# Nanobody mutations against an OmpR/PhoB-type domain

The surface this nanobody covered on its target, an OmpR/PhoB-type domain-containing protein from the Terrabacteria group, ran from a helix bearing two lysines across a neighboring loop to a patch of methionine, arginine and phenylalanine.

Target sequence: MPKPFDYAELVARVQALGRRSQAPVPPLLTRGDIVLDTPRMQAFRDGRYLALSRKEFAVLEVLMRADGAIVSAEELLERAWDEHTDPFSGVVRVTMSKLCAKLGDPPVIETVAGSGYRLP

Starting nanobody: EVQLLESGGGEVQPGGSLRLSCAASGFTVSDDAMSWYRQAPGKQREWVSEIQPDGSTVRAESVKGRFTISRDNAKNTLYLQMSSLRAEDTAVYYCAKDPDSPGSTDSTHWGQGTLVTVKP

Folding the sequences together gives this model.
């Protein structure tokens, strides 16, 4: 199987190009009680390790880096899946369902009907 | 070659219970994330529950407290214990070897499904 596109690396590179002056960027991405260690591909919620698949991790990272903005299913497909993925397969919806279940209570990802998903 | 064979479906009254089985061959069920999905007539397939190689489990909110995924490694078999069944649980149920699990290099493999009908 061809290596899937590393969407997390692409997002980080695009964001770095958009910034000109930075304090040292910590290796951890934090939003609320969620912490991502992107170099190690590890995710935690309130200290609890989240056993995420590569796609679930990629989706969570995209949402966290979106800083509360709505991310459409099409954008998630484009950023976390390769271009050979069938857009009608429901893969984003299934992945989101698994991710939300693994994140647990209280729910943190919001589904915005007709628009997409956000992590407020 | 990977093969999955679901069984245990049937008709049941509301509030009743069923245990679904998924006999696997061509791989070891404890080496991969294994999931149950379901598809009601005219609806998109939805994820129900998953068991990870380490034995940890997650489930969709709609089945929380009612459905329990498990496996028997000696029999290489995945189970879904369903209780407190409702009319909205009527669907064809599928087991799946999830392609996104750690260590998996293959696409998702599906069984042929087993029908669960909860009488109104």
């Amino acid at each position: 199987m061809p290596k899937p596109f590393d969407y997390a690396e692409l997002v980080a590179r695009v964001q770095a190009l958009g910034r000109r002056s930075q304090a040292p960027v910590p290796p951890l991405l934090t939003r609320g009680d969620i912490v991502l260690d992107t170099p190690r591909m590890q995710a935690f919620r309130d200290g609890r390790y989240l056993a995420l698949s590569r796609k679930e991790f990629a989706v969570l990272e995209v949402l966290m880096r979106a800083d509360g903005a709505i991310v459409s299913a099409e954008e998630l497909l484009e950023r976390a899946w390769d271009e050979h993925t069938d857009p009608f397969s429901g893969v984003v919806r299934v992945t989101m369902s698994k991710l939300c279940a693994k994140l647990g209570d209280p729910p943190v990802i919001e589904t915005v009907a007709g628009s997409g998903y956000r992590l407020p | 070659e990977v093969q999955l064979l679901e069984s245990g479906g049937g008709e049941v009254q509301p509030g009743g219970s069923l245990r679904l089985s998924c006999a696997a061959s061509g791989f070891t069920v404890s080496d991969d994330a294994m999931s149950w999905y379901r598809q009601a007539p005219g609806k998109q397939r939805e994820w129900v529950s998953e068991i990870q190689p380490d034995g940890s489990t997650v489930r969709a909110e709609s089945v929380k407290g009612r459905f329990t995924i498990s496996r028997d490694n000696a029999k290489n078999t995945l189970y879904l214990q369903m209780s407190s069944l409702r009319a909205e649980d009527t669907a064809v149920y599928y087991c799946a070897k999830d392609p996104d699990s750690p260590g998996s290099t293959d696409s998702t493999h599906w069984g042929q499904g087993t029908l669960v009908t909860v009488k109104p």

All structures were predicted, and each binding outcome was computed from the modelled interface rather than measured. Numbering is sequential along each chain, with no antibody scheme, and residues belong to the nanobody unless marked as the target's.

At the start, framework residues Tyr37 and Trp47 lay against the helix. Glu50 in CDR2 formed salt bridges with target Lys98 and Lys102, while Asp98 in CDR3 also paired with target Lys98. Each variant was built on the running best, initially this starting design.

## Glutamine 52 to phenylalanine, aspartate 98 to glutamate, aspartate 100 to alanine

Gln52 in CDR2 grazed target Ala51 and Lys102. In CDR3, Asp98 held its salt bridge and Asp100 hydrogen-bonded to target Ser53. Mutating all three was predicted to impair binding. No reliable pose emerged, leaving the cause open.

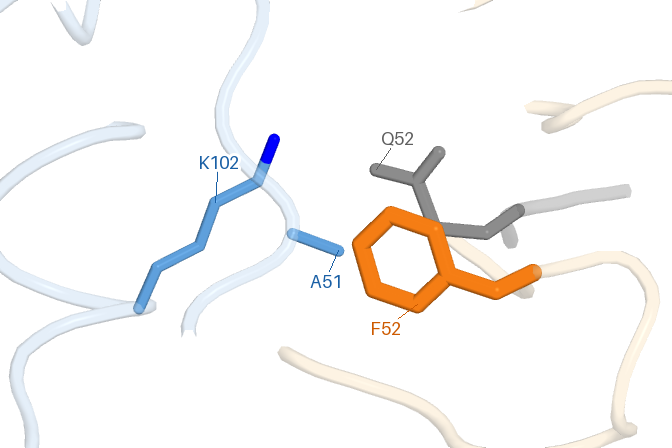
Glutamine 52 to phenylalanine near target Ala51 and Lys102, with the old side chain gray, the new one orange and target residues blue. Throughout, dashed lines are the polar contacts of just the one model drawn; a bond that most other predictions lack is treated as absent in the text.

## Serine 56 to tyrosine, arginine 59 to tyrosine, threonine 105 to aspartate

Ser56 in CDR2 and Thr105 in CDR3 had no steady partners, and Arg59 in CDR2 only brushed target Ala101. Computed binding stayed about level. The replacements were equally peripheral, which probably explains the tolerance.

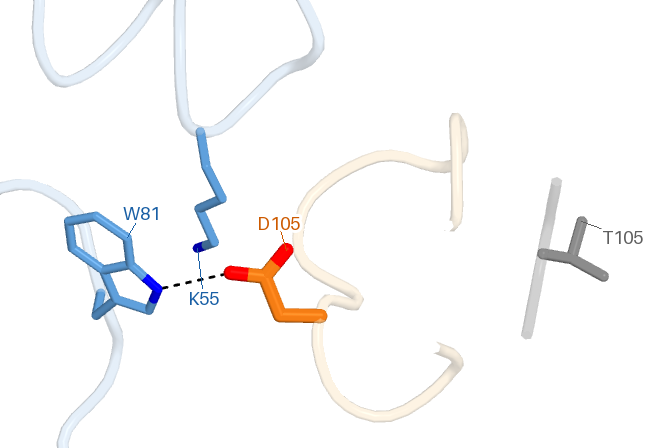
Threonine 105 to aspartate, overlaid with target Lys55 and Trp81.

## Glutamate 50 to arginine

Glu50 bridged target Lys98 and Lys102, despite lying near the like-charged target Glu56. With its charge reversed, predicted affinity fell sharply. The nanobody could not be placed confidently, plausibly because attraction to both lysines had become repulsion.

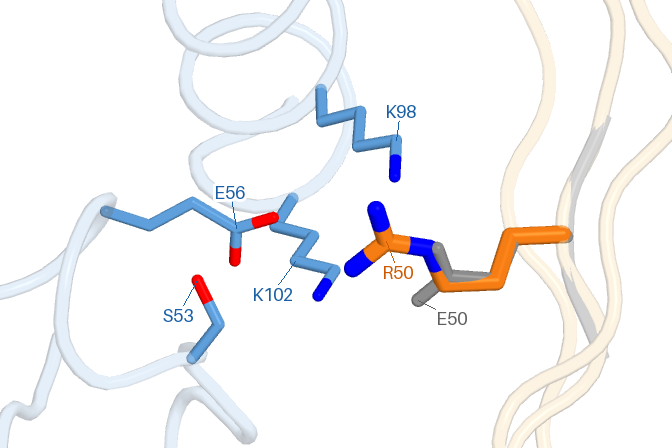
Glutamate 50 to arginine, overlaid near target Glu56, Lys98 and Lys102.

## Serine 35 to tryptophan, aspartate 98 to tryptophan, aspartate 100 to valine, threonine 105 to methionine

Ser35 in CDR1 skimmed target Lys98, the partner of Asp98. Asp100 lay against target Ser53 and Lys55, while Thr105 was free. The variant scored far below the running best, with no dependable pose. Crowding the lysine and removing its salt bridge may both have contributed.

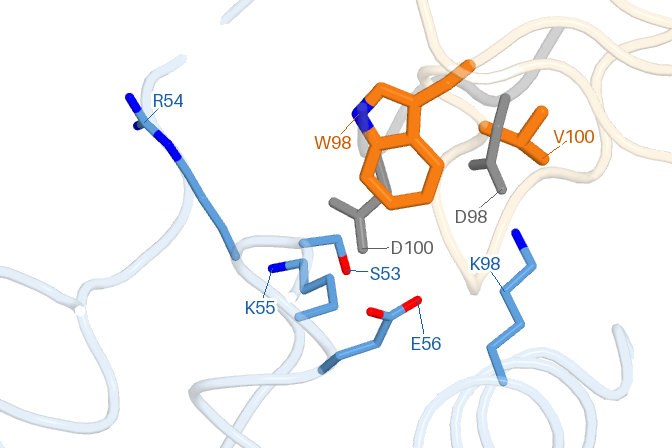
Aspartate 100 to valine and aspartate 98 to tryptophan, overlaid near target Ser53, Lys55 and Lys98.

## Glycine 103 to histidine

Gly103 in CDR3 made no lasting contact. Histidine was predicted to boost binding greatly, and this variant became the running best.

His103 rested on target Met41, hydrogen-bonded to the backbone of target Arg40, and used its own backbone to bond with target Arg54. Neighboring Pro102 gained contacts with target Met41, Leu52 and Arg54. A ring able both to pack and to hydrogen-bond apparently helped seat this stretch of CDR3.

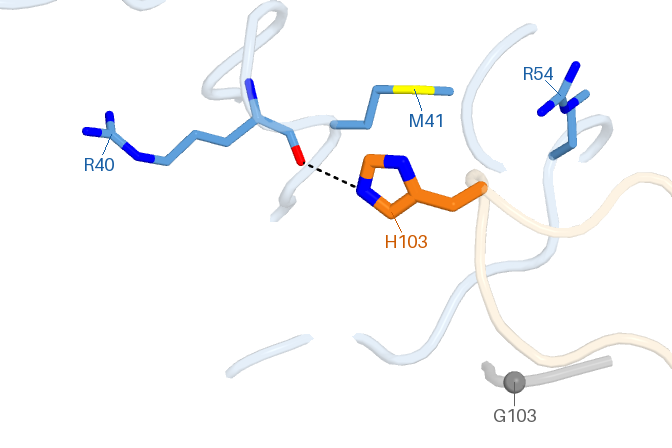
Glycine 103 to histidine, overlaid with target Arg40, Met41 and Arg54.

## Serine 35 to glutamine, valine 58 to leucine, aspartate 100 to serine, serine 101 to alanine

Val58 in CDR2 sat against target Ala101 and Lys102. Ser35 grazed target Lys98, and Asp100 and Ser101 skirted the loop around target Leu52. Computed binding went down steeply. Without a trustworthy pose, no single mutation could be blamed.

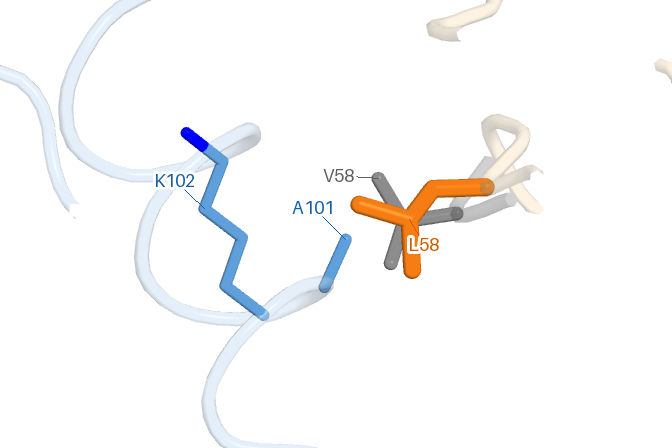
Valine 58 to leucine beside target Ala101 and Lys102.

## Serine 101 to aspartate

Ser101 in CDR3 lightly touched target Leu52, Ser53 and Arg54. Predicted affinity hardly moved, and the mutation was not kept. Asp101 remained marginal, while Asp100 gained a salt bridge to target Lys102 but approached target Glu56, effects that may have cancelled.

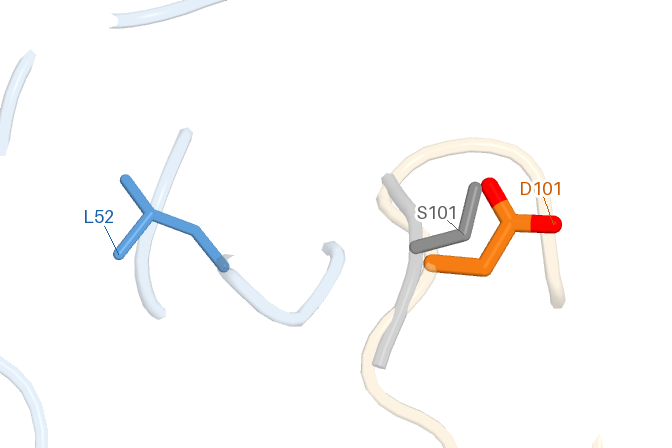
Serine 101 to aspartate beside target Leu52.

## Serine 35 to tyrosine, aspartate 98 to glutamine, histidine 103 to tryptophan

Ser35 and Asp98 adjoined target Lys98, and His103 engaged target Arg40, Met41 and Arg54. Together the mutations were predicted to diminish binding severely. The pose was uncertain, perhaps because lost charge and added bulk disturbed two anchoring sites at once.

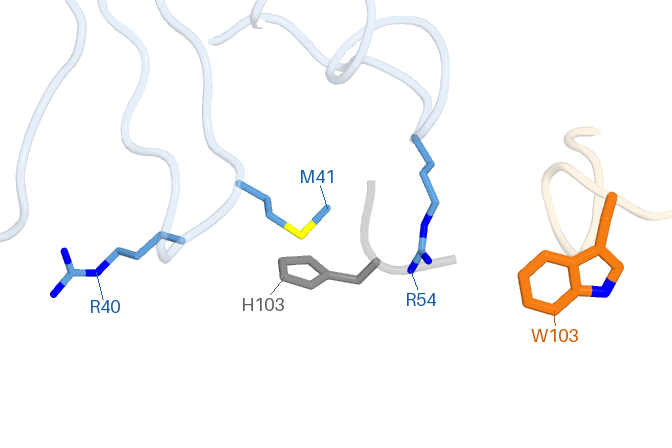
Histidine 103 to tryptophan, overlaid near target Arg40, Met41 and Arg54.

## Glutamine 52 to tyrosine, valine 58 to asparagine, arginine 59 to lysine

Of these CDR2 residues, only Val58 made firm contact, with target Ala101 and Lys102. Predicted affinity fell a long way, and no convincing pose remained. Polar asparagine may suit an alanine methyl and a lysine's hydrocarbon stem poorly, though it was not tested alone.

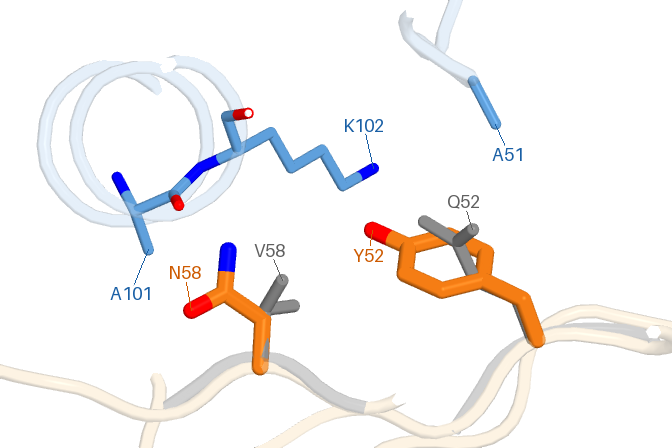
Glutamine 52 to tyrosine and valine 58 to asparagine, overlaid near target Ala51, Ala101 and Lys102.

## Glutamine 52 to arginine, proline 99 to asparagine, proline 102 to asparagine

Pro102 nestled against target Met41, Leu52 and Phe57. Pro99, also in CDR3, brushed target Ser53, and Gln52 grazed target Ala51 and Lys102. This variant scored far below the running best.

The pose shifted, Asn102 lay against target Arg54, and His103 lost target Arg40 and Met41. Reduced nonpolar packing probably hurt, as may the positive charge of Arg52 beside target Lys102.

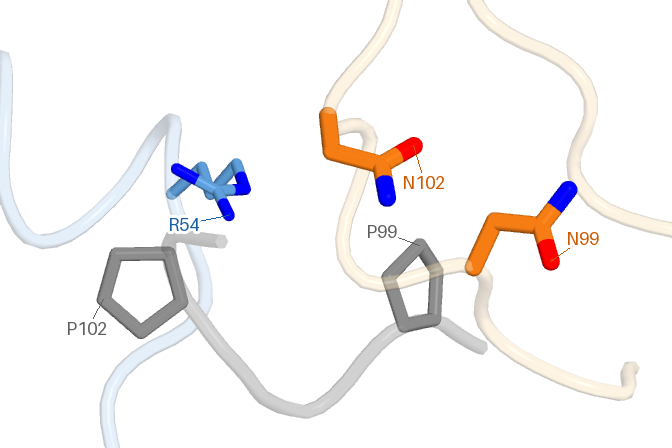
Proline 102 to asparagine and proline 99 to asparagine, overlaid with target Arg54.

## Valine 58 to phenylalanine, aspartate 100 to isoleucine, proline 102 to isoleucine

Val58 met target Ala101 and Lys102, Asp100 skimmed the target loop, and Pro102 occupied the patch around target Met41. The combination was predicted to improve binding and was carried forward.

Phe58 kept valine's partners, presumably covering them more fully. Ile102 contacted target Met41, Arg54 and Phe57, while Ile100 stayed peripheral. Gln52 gained a hydrogen bond to the backbone of target Ala51, although His103 released target Arg40 and Met41.

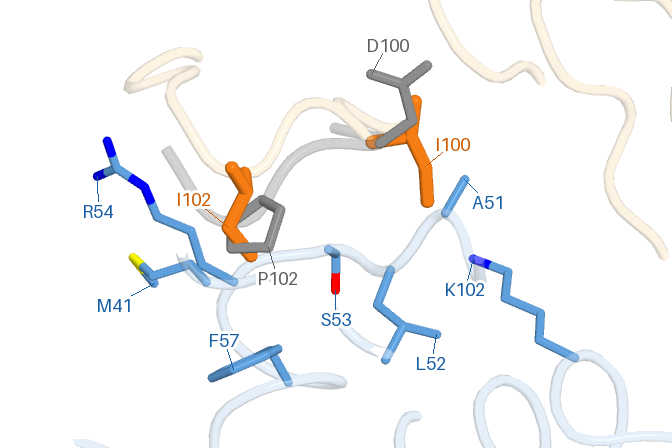
Proline 102 to isoleucine and aspartate 100 to isoleucine near target Met41, Leu52, Arg54 and Phe57.

## Phenylalanine 58 to valine, isoleucine 100 to aspartate, histidine 103 to arginine

Phe58 covered target Ala101 and Lys102, Ile100 grazed the target loop, and the His103 backbone bonded to target Arg54. Computed binding went down sharply. Asp100 reached target Ser53, but Val58 lost target Ala101, and both Arg103 and Ile102 loosened from target Arg54. Either loss could have mattered.

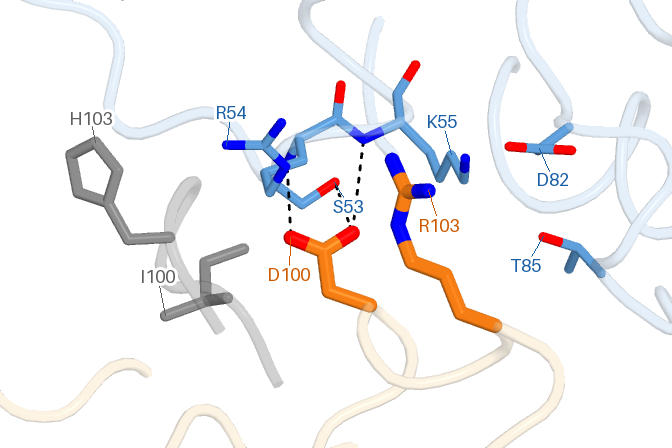
Isoleucine 100 to aspartate and histidine 103 to arginine, overlaid with target Ser53, Arg54 and Asp82.

## Phenylalanine 58 to valine

Here only the ring lying over target Ala101 and Lys102 was replaced. Predicted affinity fell steeply. Valine retained just the lysine, and Gln52 lost its bond to target Ala51. The larger side chain evidently mattered in this background, probably by spanning both helix residues.

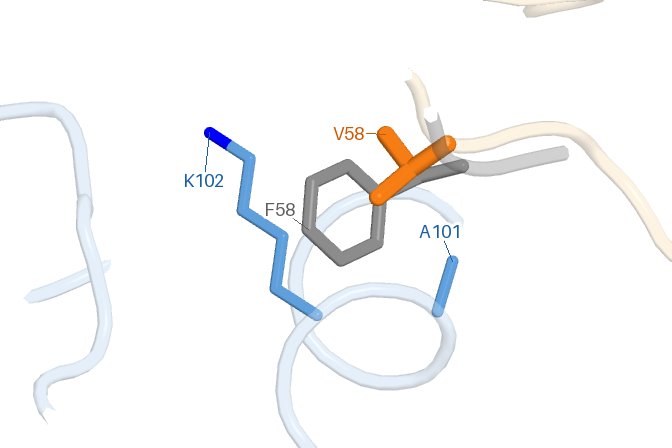
Phenylalanine 58 to valine beside target Ala101 and Lys102.

## Glutamate 50 to glutamine, isoleucine 100 to threonine, isoleucine 102 to leucine

Glu50 paired with target Lys98 and Lys102, Ile100 made only glancing contacts, and Ile102 leaned on target Met41, Arg54 and Phe57. These mutations were predicted to impair binding greatly, and no pose was reliable. Neutral glutamine cannot form salt bridges, making it a likely but unproven cause.

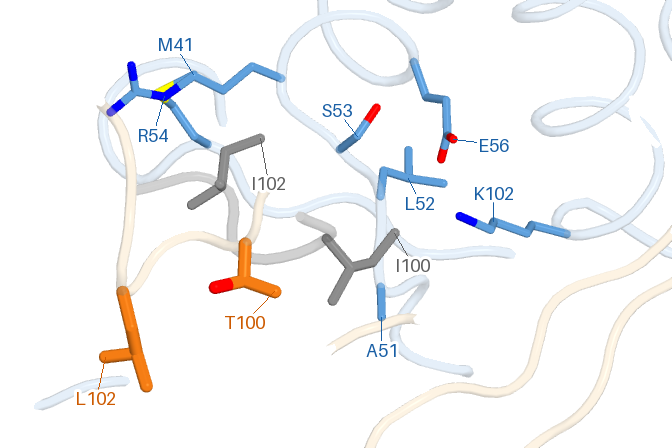
Isoleucine 102 to leucine and isoleucine 100 to threonine, overlaid near target Met41, Leu52 and Arg54.

## Phenylalanine 58 to leucine, isoleucine 100 to leucine, isoleucine 102 to tyrosine

Phe58 lay on the target helix, Ile100 beside the target loop, and Ile102 against target Met41, Arg54 and Phe57. The variant scored below the running best. Leu58 kept the same partners and Leu100 met target Ala51, but Tyr102 turned to target Pro2, Pro4 and Tyr49, perhaps too large for the original site.

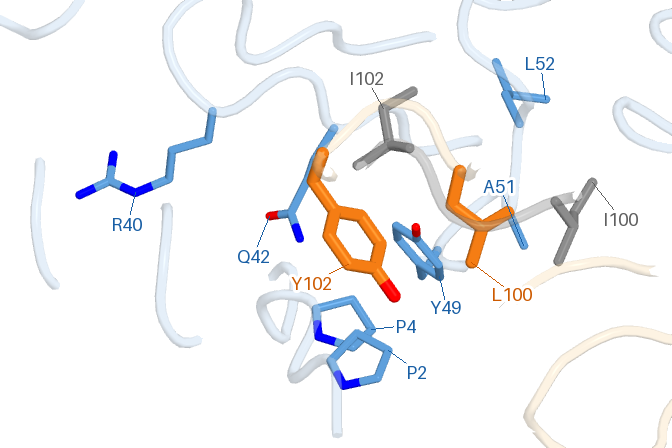
Isoleucine 102 to tyrosine and isoleucine 100 to leucine near target Pro2, Pro4, Tyr49 and Ala51.

## Glutamine 52 to aspartate, phenylalanine 58 to valine, isoleucine 100 to aspartate, threonine 105 to aspartate

Gln52 bonded to target Ala51 and Phe58 covered the helix, while Ile100 and Thr105 scarcely reached the target. Computed binding went down heavily, leaving no credible pose. Losing Phe58 might alone account for this, so the role of the added acids stayed unclear.

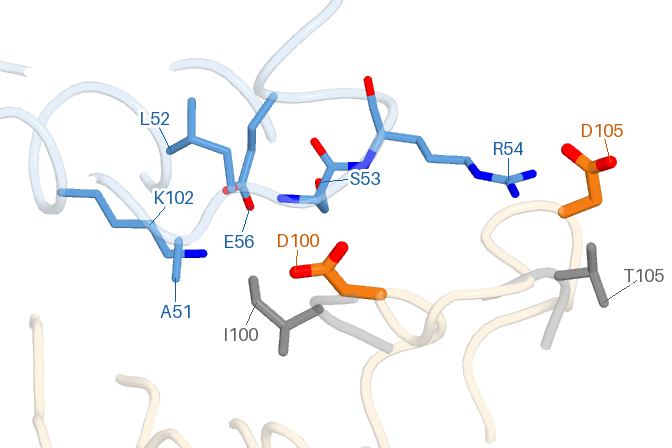
Isoleucine 100 to aspartate and threonine 105 to aspartate, overlaid near target Arg54, Glu56 and Lys102.

## Serine 56 to tyrosine, phenylalanine 58 to valine, isoleucine 102 to alanine, serine 104 to proline

Phe58 and Ile102 held their patches around target Ala101 and Met41. Ser56 was free, and Ser104 in CDR3 brushed target Arg54. The set was predicted to diminish binding. Val58 again lost target Ala101, and Ala102 met only target Pro2. New contacts between Ser101 and target Met41 may have partly compensated.

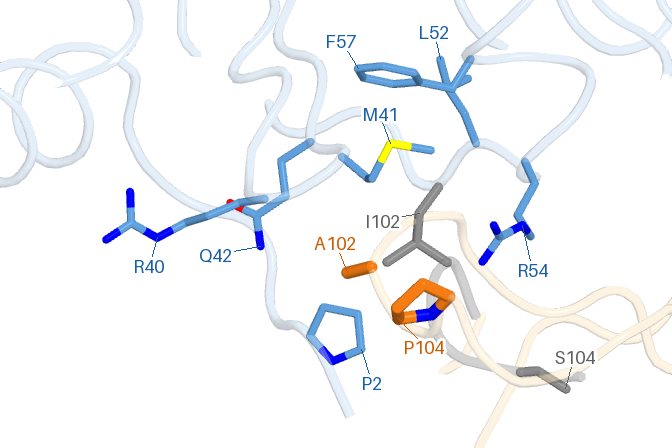
Isoleucine 102 to alanine and serine 104 to proline near target Pro2, Met41 and Arg54.

## Proline 53 to alanine, isoleucine 100 to aspartate, serine 101 to aspartate, isoleucine 102 to proline

Pro53 in CDR2 and Ser101 lacked steady partners, Ile100 skimmed the target loop, and Ile102 touched target Met41, Arg54 and Phe57. Predicted affinity rose, giving a new running best.

Asp100 and Asp101 both formed backbone-to-backbone hydrogen bonds with target Leu52. Pro102 sat against target Met41 and Phe57, His103 regained target Arg40 and Met41, and Ala53 stayed free. CDR3 may have adopted a better-fitting shape, though no mutation could be credited individually.

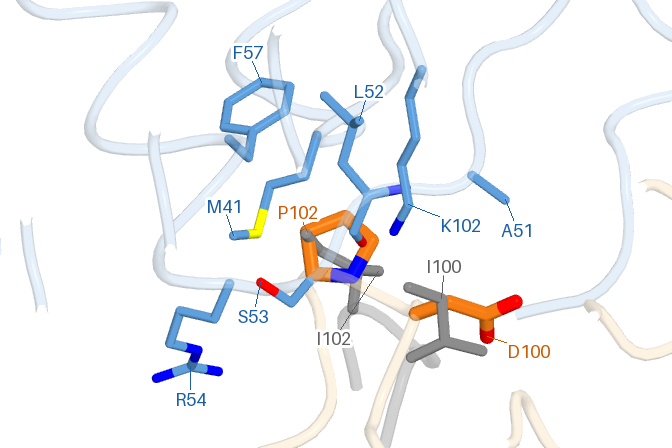
Isoleucine 102 to proline and isoleucine 100 to aspartate near target Met41, Ala51, Leu52 and Phe57.

## Arginine 59 to tyrosine, aspartate 100 to serine, aspartate 101 to serine

Arg59 grazed target Ala101, and both aspartates bonded to target Leu52. Computed binding was essentially unchanged, so the running best stood. Tyr59 stayed marginal, Ser101 kept the backbone bond, and Ser100 hydrogen-bonded to target Ala51 and Lys102, suggesting that negative charge was dispensable here.

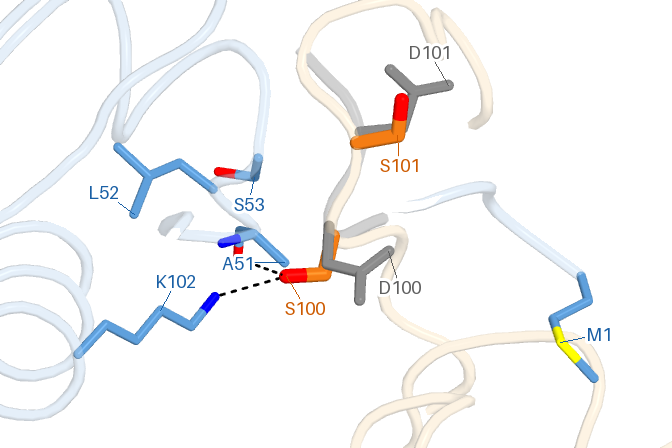
Aspartate 100 to serine and aspartate 101 to serine near target Ala51, Leu52 and Lys102.

## What the predictions favored

The overall best design scored far above the start. It carried proline 53 to alanine, valine 58 to phenylalanine, serine 101 to aspartate and glycine 103 to histidine.

Final nanobody: EVQLLESGGGEVQPGGSLRLSCAASGFTVSDDAMSWYRQAPGKQREWVSEIQADGSTFRAESVKGRFTISRDNAKNTLYLQMSSLRAEDTAVYYCAKDPDDPHSTDSTHWGQGTLVTVKP

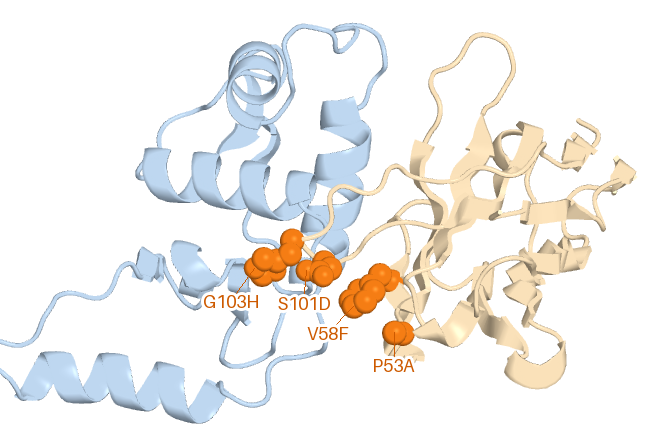
The final complex, with the target pale blue, the nanobody pale orange and side chains that differ from the start as orange spheres.

Along the target helix, the predictions favored negative charge facing the lysines and a broad nonpolar side chain over target Ala101. Single mutations supported Glu50 and Phe58, whereas Asp98 was changed only in combinations. Tyr37, Trp47 and Lys64, which paired with target Asp105, supplied framework contacts but were never varied.

In CDR3, the predictions favored histidine at 103 and proline or isoleucine at 102, placed against target Met41 and Phe57, with backbone hydrogen bonds to target Arg54. Positions 100 and 101 were more forgiving, accepting aspartate or serine.

The changes to avoid, by these predictions, were a positive charge at 50 and shrinking Phe58 to valine. Less certain, because they came with other mutations, were the costs of neutralizing Glu50 or Asp98, enlarging Ser35, replacing His103, or putting a polar, tiny or bulky side chain at 102.